Designing a minibinder for a cupin domain-containing protein

The target is a cupin domain-containing protein from Lentisphaerota.

Target sequence: MHRFNDQYPVEIREKMKGGTGSVRFEHIWKKNSDEEMHSGCRQFSRLTLAPGCSVGKHGHQGEEEIYYILSGHVRTLDNGEWIELGPGDATICRSGEEHAMECVGPEPCVYLAVVIVY

Starting binder: VLSPEERARRFGARFLRDNRPDDDEISVIIFPNRGGGYVVVLSPSPDRPVAVFDLDADADRARRRRLQ

Predicted starting complex, target first:
């Protein structure tokens, strides 16, 4: 099974988790939108944040989320510490942990997000 | 000049502001469909949409679907 880049459903969330501005999702595969996804992975998406936009602090329960930065720069919250990430860098938020993400510009941040349910 | 995606986003965001003014976080989901139009799912969760519309390819017209 395959998908071309122009076939991804787009989701726009405004003030996601109490954040600033909006987050643009491109759902490469998302469970309940794609009958072919059979693993514990429930979401594989490409996300875009414009400069100054953010996803507010939130947690995960019974799952984990992996970010992988494709372009641009972000601040991410990791175990109470804000860390700057750039292209090729990654972070994971496991069950019982919290994270946040902010694009620090001047370019948009584009990253992959993978959510795996335990 | 607004892209069809941006027109669909603005349509969905306006609908939610008009019909769900107390919701702080807004989610608009835009699906391609076979006729070249978009399906806009307006909810915090795609599993429980507030409303679903069929839009034309340029997002100039909207037809509301009946929810199941």
């Amino acid at each position: 099974m395959h998908r071309f880049n122009d076939q991804y459903p787009v989701e726009i969330r405004e003030k996601m988790k109490g954040g600033t501005g909006s987050v643009r999702f491109e759902h490469i595969w998302k469970k309940n939108s794609d009958e072919e996804m059979h693993s514990g992975c429930r979401q594989f998406s490409r996300l875009t944040l414009a400069p100054g936009c953010s996803v507010g602090k939130h947690g995960h329960q019974g799952e984990e989320e992996i970010y992988y930065i494709l372009s641009g720069h972000v601040r991410t919250l990791d175990n109470g510490e804000w860390i700057e990430l750039g292209p090729g860098d990654a972070t994971i938020c496991r069950s019982g942990e919290e994270h946040a993400m902010e694009c620090v510009g001047p370019e948009p941040c584009v990253y992959l997000a993978v959510v795996i349910v335990y | 000049v607004l892209s069809p995606e941006e027109r669909a986003r603005r349509f969905g965001a306006r609908f939610l502001r008009d019909n769900r003014p107390d919701d702080d976080e807004i989610s608009v989901i835009i699906f391609p469909n076979r006729g070249g139009g978009y399906v806009v799912v307006l909810s915090p969760s795609p599993d429980r949409p507030v409303a679903v519309f069929d839009l034309d390819a340029d997002a100039d017209r909207a037809r509301r679907r009946r929810l199941q």

All structures and outcomes here are computed, so every statement about binding is a prediction, not a measurement.

The first design changes the binder by E5D, R9P, V28T and D47R. Glu5 and Arg9, in its first helix, form salt bridges with the target's Arg24 and Glu14 and rest against its Val10 and Ile12, respectively. The binder's Val28, in its first strand, pairs backbones with target Ile12, while Asp47, in a loop, only grazes target Asn32. Basically, these replacements push predicted binding downward. No reliable pose emerges. Proline may disrupt the helix, but any of the four could be responsible. The starting binder remains the running best.

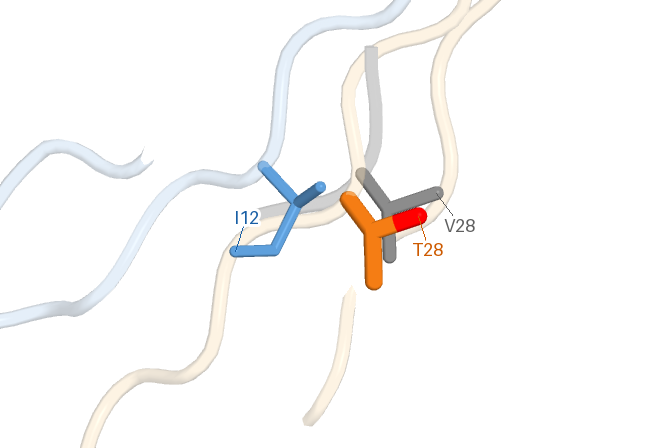
V28T beside target Ile12, with the old side chain in gray, the new one in orange and target residues in blue. The close-ups each come from a single predicted structure, whose polar contacts are dashed; the text counts only contacts that most of the models share.

S27K replaces a first-strand serine that hydrogen-bonds to the target's Glu11. The predicted outcome is a less stable complex, with no dependable pose. Lysine might seem a natural partner for glutamate, but it is probably too long to reproduce serine's close hydrogen bond.

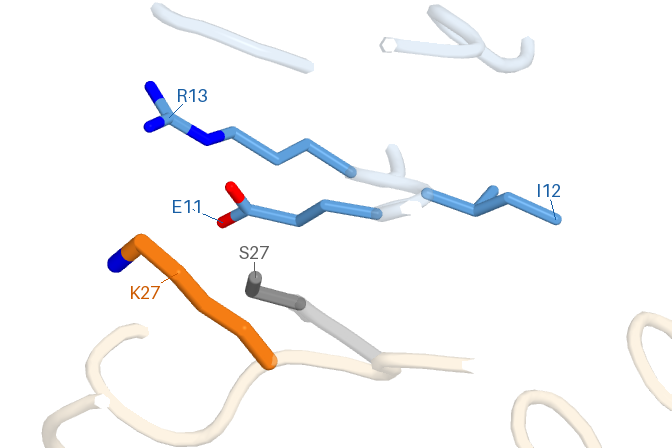
S27K with target Glu11, Ile12 and Arg13.

The binder's Pro32, at the end of that strand, has no consistent contact with the target. Following P32E, the complex shows impaired binding in the model, and its arrangement is uncertain. No lost contact explains this, though a negative charge may be unwelcome here.

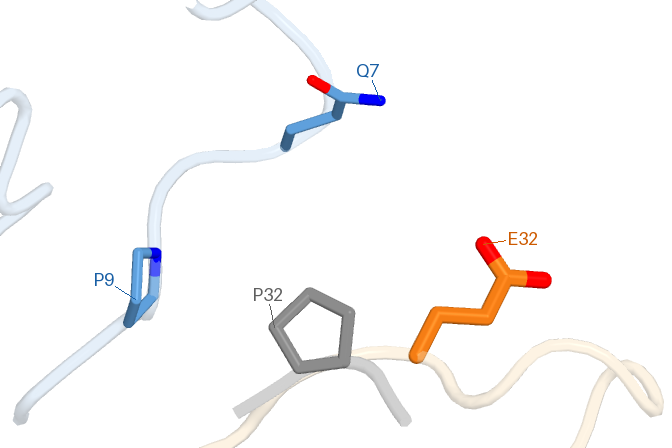
P32E near target Gln7 and Pro9.

P32R replaces the same proline with arginine. If the binder takes this on, its engagement with the target is predicted to be enhanced. Arg32 makes no lasting contact in this model, but the contrast with glutamate suggests that charge matters more than simply removing proline. This design becomes the running best.

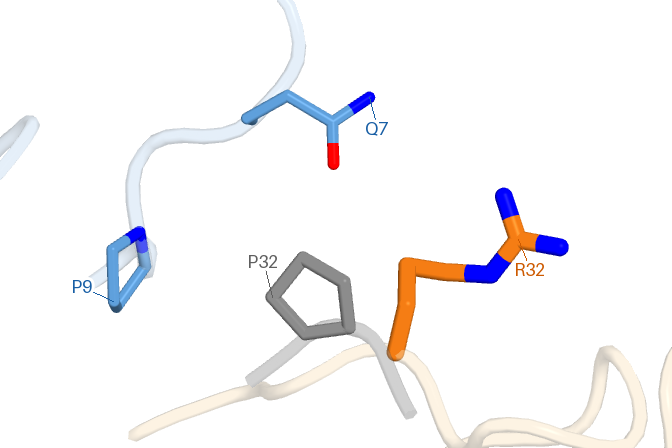
P32R near target Gln7 and Pro9.

S27N and V28R alter neighboring strand residues, which hydrogen-bond to the target's Glu11 and to the backbone of its Ile12. Basically, the pair pushes predicted binding sharply downward, leaving no trustworthy pose. Valine's branched side chain favors a strand, so losing it could loosen the backbone pairing, although the serine replacement may matter as much.

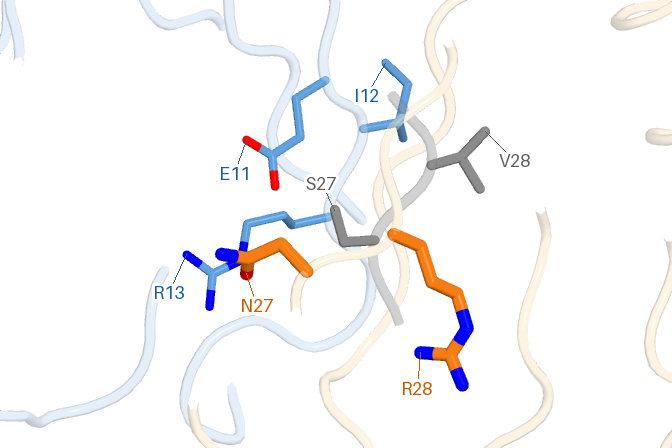
S27N and V28R, laid onto the earlier pose, with target Glu11, Ile12 and Arg13.

The next design combines E5K, D24N, I26F and S27T. The binder's Glu5 and Asp24 form salt bridges with target Arg24 and Lys15, Ile26 lies against target Glu14 and pairs with its backbone, and Ser27 bonds to target Glu11. The computed outcome is a greatly destabilized complex whose pose cannot be settled. Removing two acids and putting lysine opposite arginine plausibly hurts, but the effects cannot be separated.

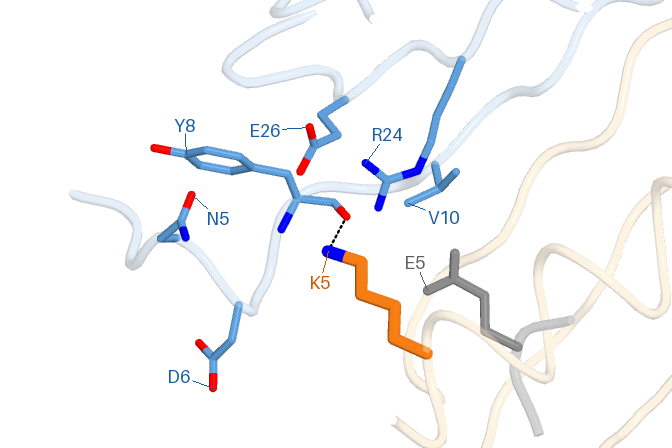
E5K among target residues including Asp6, Val10 and Arg24.

A13Q, E25I, I26Q and V28D come together. The binder's helical Ala13 just brushes target Glu14. Its loop residue Glu25 forms a salt bridge with target Arg13, lies against Lys15 and Met16, and hydrogen-bonds to the backbone of Lys17. Binder Ile26 and Val28 pair with the target's backbone. Following these replacements, predicted binding is severely impaired, and no clear pose appears. Isoleucine cannot make glutamate's polar bonds and aspartate suits strands poorly, so both are suspects.

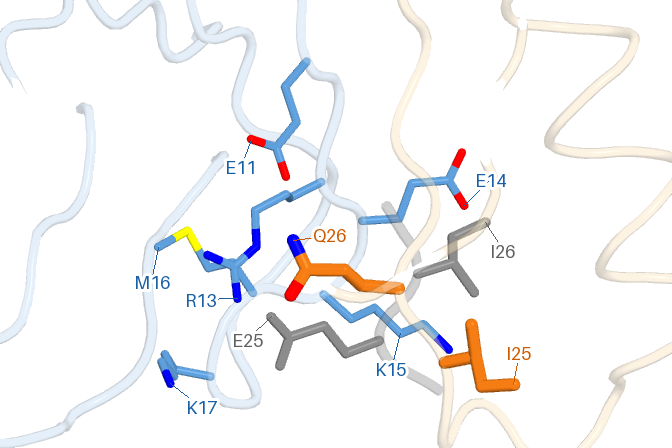
I26Q and E25I, laid onto the earlier pose, with target Glu11 and Arg13 through Lys17.

E25D and S27G shorten two binder side chains, the ones bonded to the target's Arg13 and Lys17 and to its Glu11. With both, engagement will likely be impaired, and the model finds no secure placement. Aspartate keeps the charge but may lack the reach, while glycine gives up the hydroxyl and makes the strand more flexible.

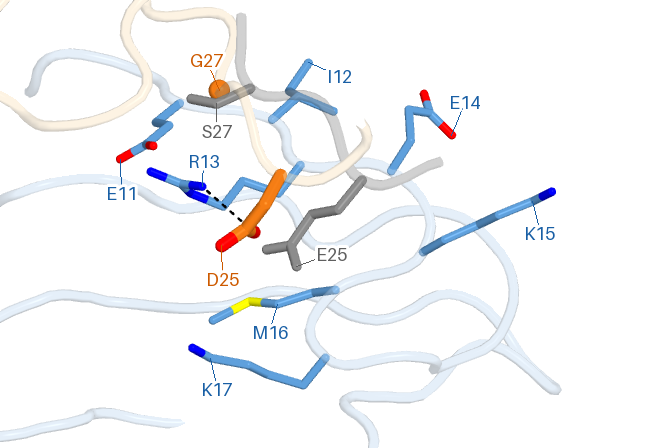
E25D and S27G with target Glu11 through Lys17.

Another design introduces R9L, I26T, I30L and D60L. The binder's Arg9 touches target Ile12 and forms a salt bridge with Glu14. Binder Ile26 and Ile30 pair with the backbones of target Glu14 and Val10, while Asp60 sits in a loop without regular contact. Basically, this set pushes predicted binding upward. Leu9 gives up the salt bridge but nestles against target Val10 and Ile12. Thr26 no longer packs against target Glu14, yet it and Leu30 keep their backbone bonds, and Leu60 makes no regular contact. Leucine on a nonpolar patch is a plausible source of the gain, though it is not tested alone. All four replacements enter the running best.

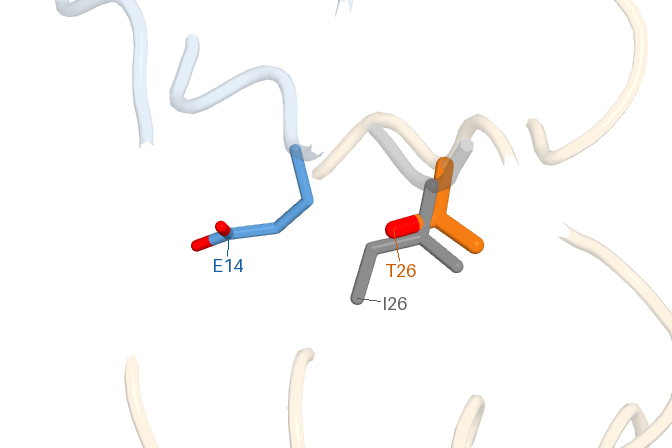
I26T beside target Glu14.

T26L, L30I, R32P and R65Y follow. The binder's Thr26 and Leu30 pair with target Glu14 and Val10, its Arg32 now hydrogen-bonds to the backbone of target Tyr8, and its loop residue Arg65 has no stable partner. The predicted outcome is a heavily destabilized complex with no reliable pose. Restoring proline undoes an earlier gain and removes a hydrogen-bond donor, which may account for part of the drop.

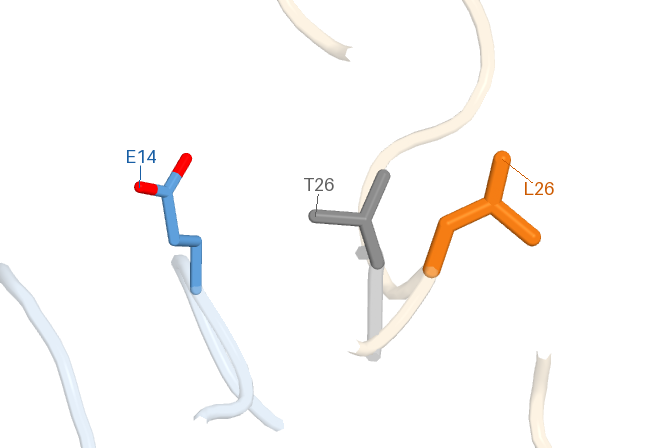
T26L beside target Glu14.

E25L changes only the glutamate that bonds to the target's Arg13 and Lys17 backbone and lies along its Lys15 and Met16. Following this replacement, modeled binding is greatly impaired, and the binder finds no definite position. Leucine could still offer packing, so the carboxylate is probably what this positively charged stretch of the target needs.

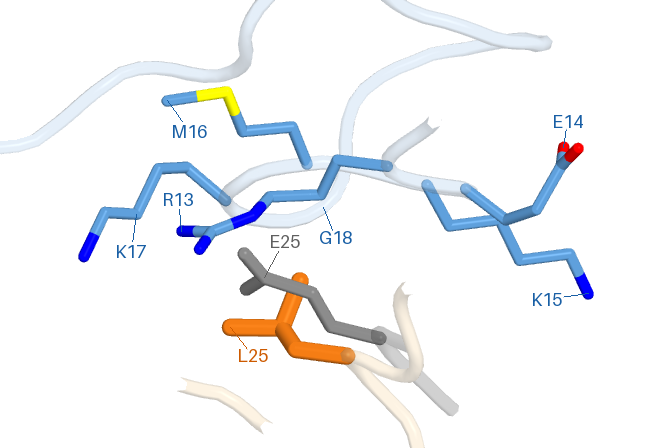
E25L, laid onto the earlier pose, with target Arg13 through Gly18.

D47Q and A59G affect binder loop residues with no persistent target contact. If the binder takes them on, its engagement will likely be enhanced. Neither new residue gains a partner, so the contacts do not explain the improvement. Both join the running best.

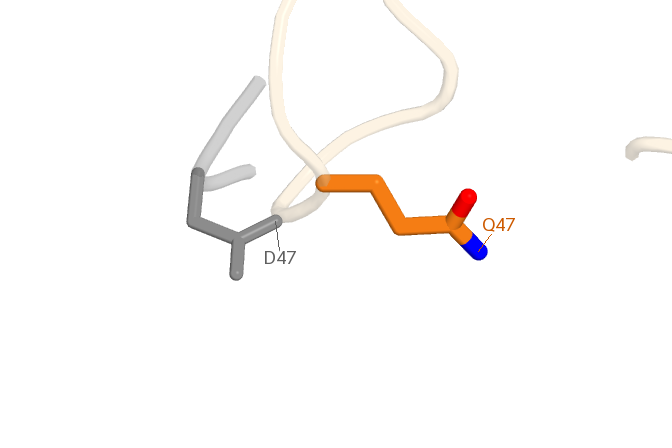
D47Q, with the old binder laid onto the new pose and no target residue close enough to draw.

R48P replaces another binder loop residue that lacks steady contact. Basically, it pushes predicted binding upward. Pro48 makes no lasting contact either, but elsewhere binder Arg32 gains a hydrogen bond to the backbone of target Asp6, while binder Asp24 loses its salt bridge with target Lys15. Proline may stiffen the loop and act indirectly. This design is the new running best.

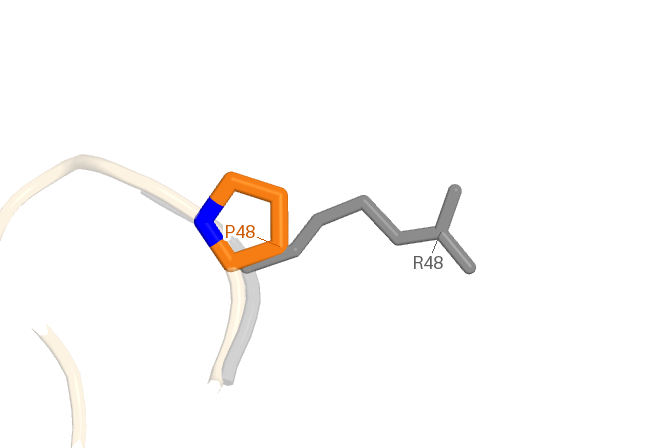
R48P, with no target residue close enough to draw.

A13R enlarges a helix residue that has no consistent target contact in the running best. The computed outcome is a much less stable complex. The new arginine forms a salt bridge with target Glu14, but the binder sits in a different pose. Its bulk probably disturbs the existing fit, costing more than the bridge returns.

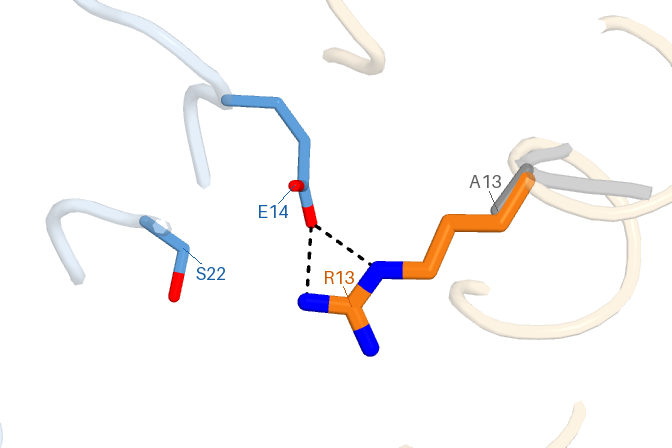
A13R with target Glu14 and Ser22, the old binder laid onto the new pose.

E5P, E25N, S27A and V28K replace binder residues that bond to the target's Arg24, Arg13 and Lys17, Glu11, and Ile12, respectively. Following these replacements, predicted binding is drastically impaired, with no credible pose. Two salt bridges and the serine hydrogen bond become impossible at once, so the loss cannot be pinned on one change.

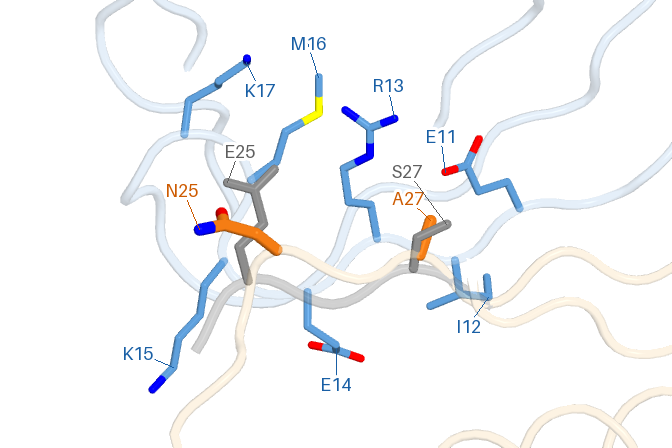
E25N and S27A, laid onto the earlier pose, with target Glu11 through Lys17.

V40I adds one carbon to a residue in the binder's second strand that has no regular target contact. With it, engagement will likely be preserved at about the same level. Ile40 gains no contact, as might be expected of so conservative a change, and the running best stays as it is.

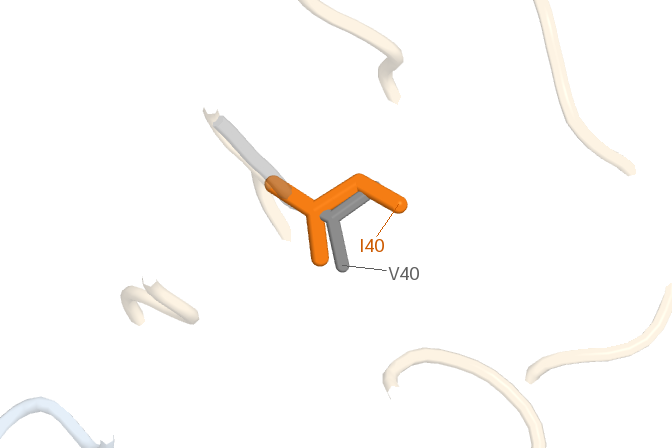
V40I, with no target residue close enough to draw.

The best design overall carries R9L, I26T, I30L, P32R, D47Q, R48P, A59G and D60L. It is predicted to bind far better than the starting binder, with a confidently modeled interface.

Final binder: VLSPEERALRFGARFLRDNRPDDDETSVILFRNRGGGYVVVLSPSPQPPVAVFDLDADGLRARRRRLQ

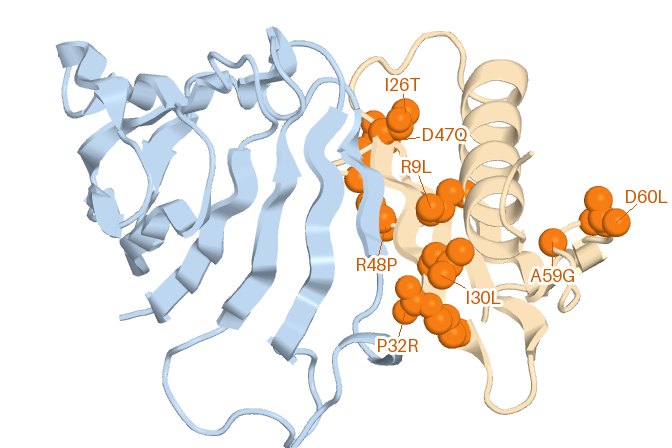
The whole final complex, with the target in pale blue, the binder in pale orange and side chains that differ from the start as orange spheres.

The predictions favor a binder that lays a strand along the target's, with binder positions 26, 28 and 30 pairing backbones with target Glu14, Ile12 and Val10. Threonine, valine and leucine serve there, while binder Ile29 and Phe31 pack against target Glu11 and Pro9. Single replacements argue for glutamate at binder position 25, facing target Arg13 and the Lys17 backbone, for a small serine at 27, facing target Glu11, and for arginine at 32, reaching the backbones of target Asp6 and Tyr8. In the binder's helix, an acid at 5 for target Arg24 and leucine at 9 against target Ile12 fit well, though neither is tested alone.

The models disfavor a nonpolar residue at binder position 25, lysine at 27, glutamate at 32 and bulky arginine at 13, even when that adds a salt bridge. Loop changes outside the interface, such as proline at 48, can improve predicted binding, but every design that alters Glu25, Ser27 or Val28 fares worse, so those binder residues are best kept.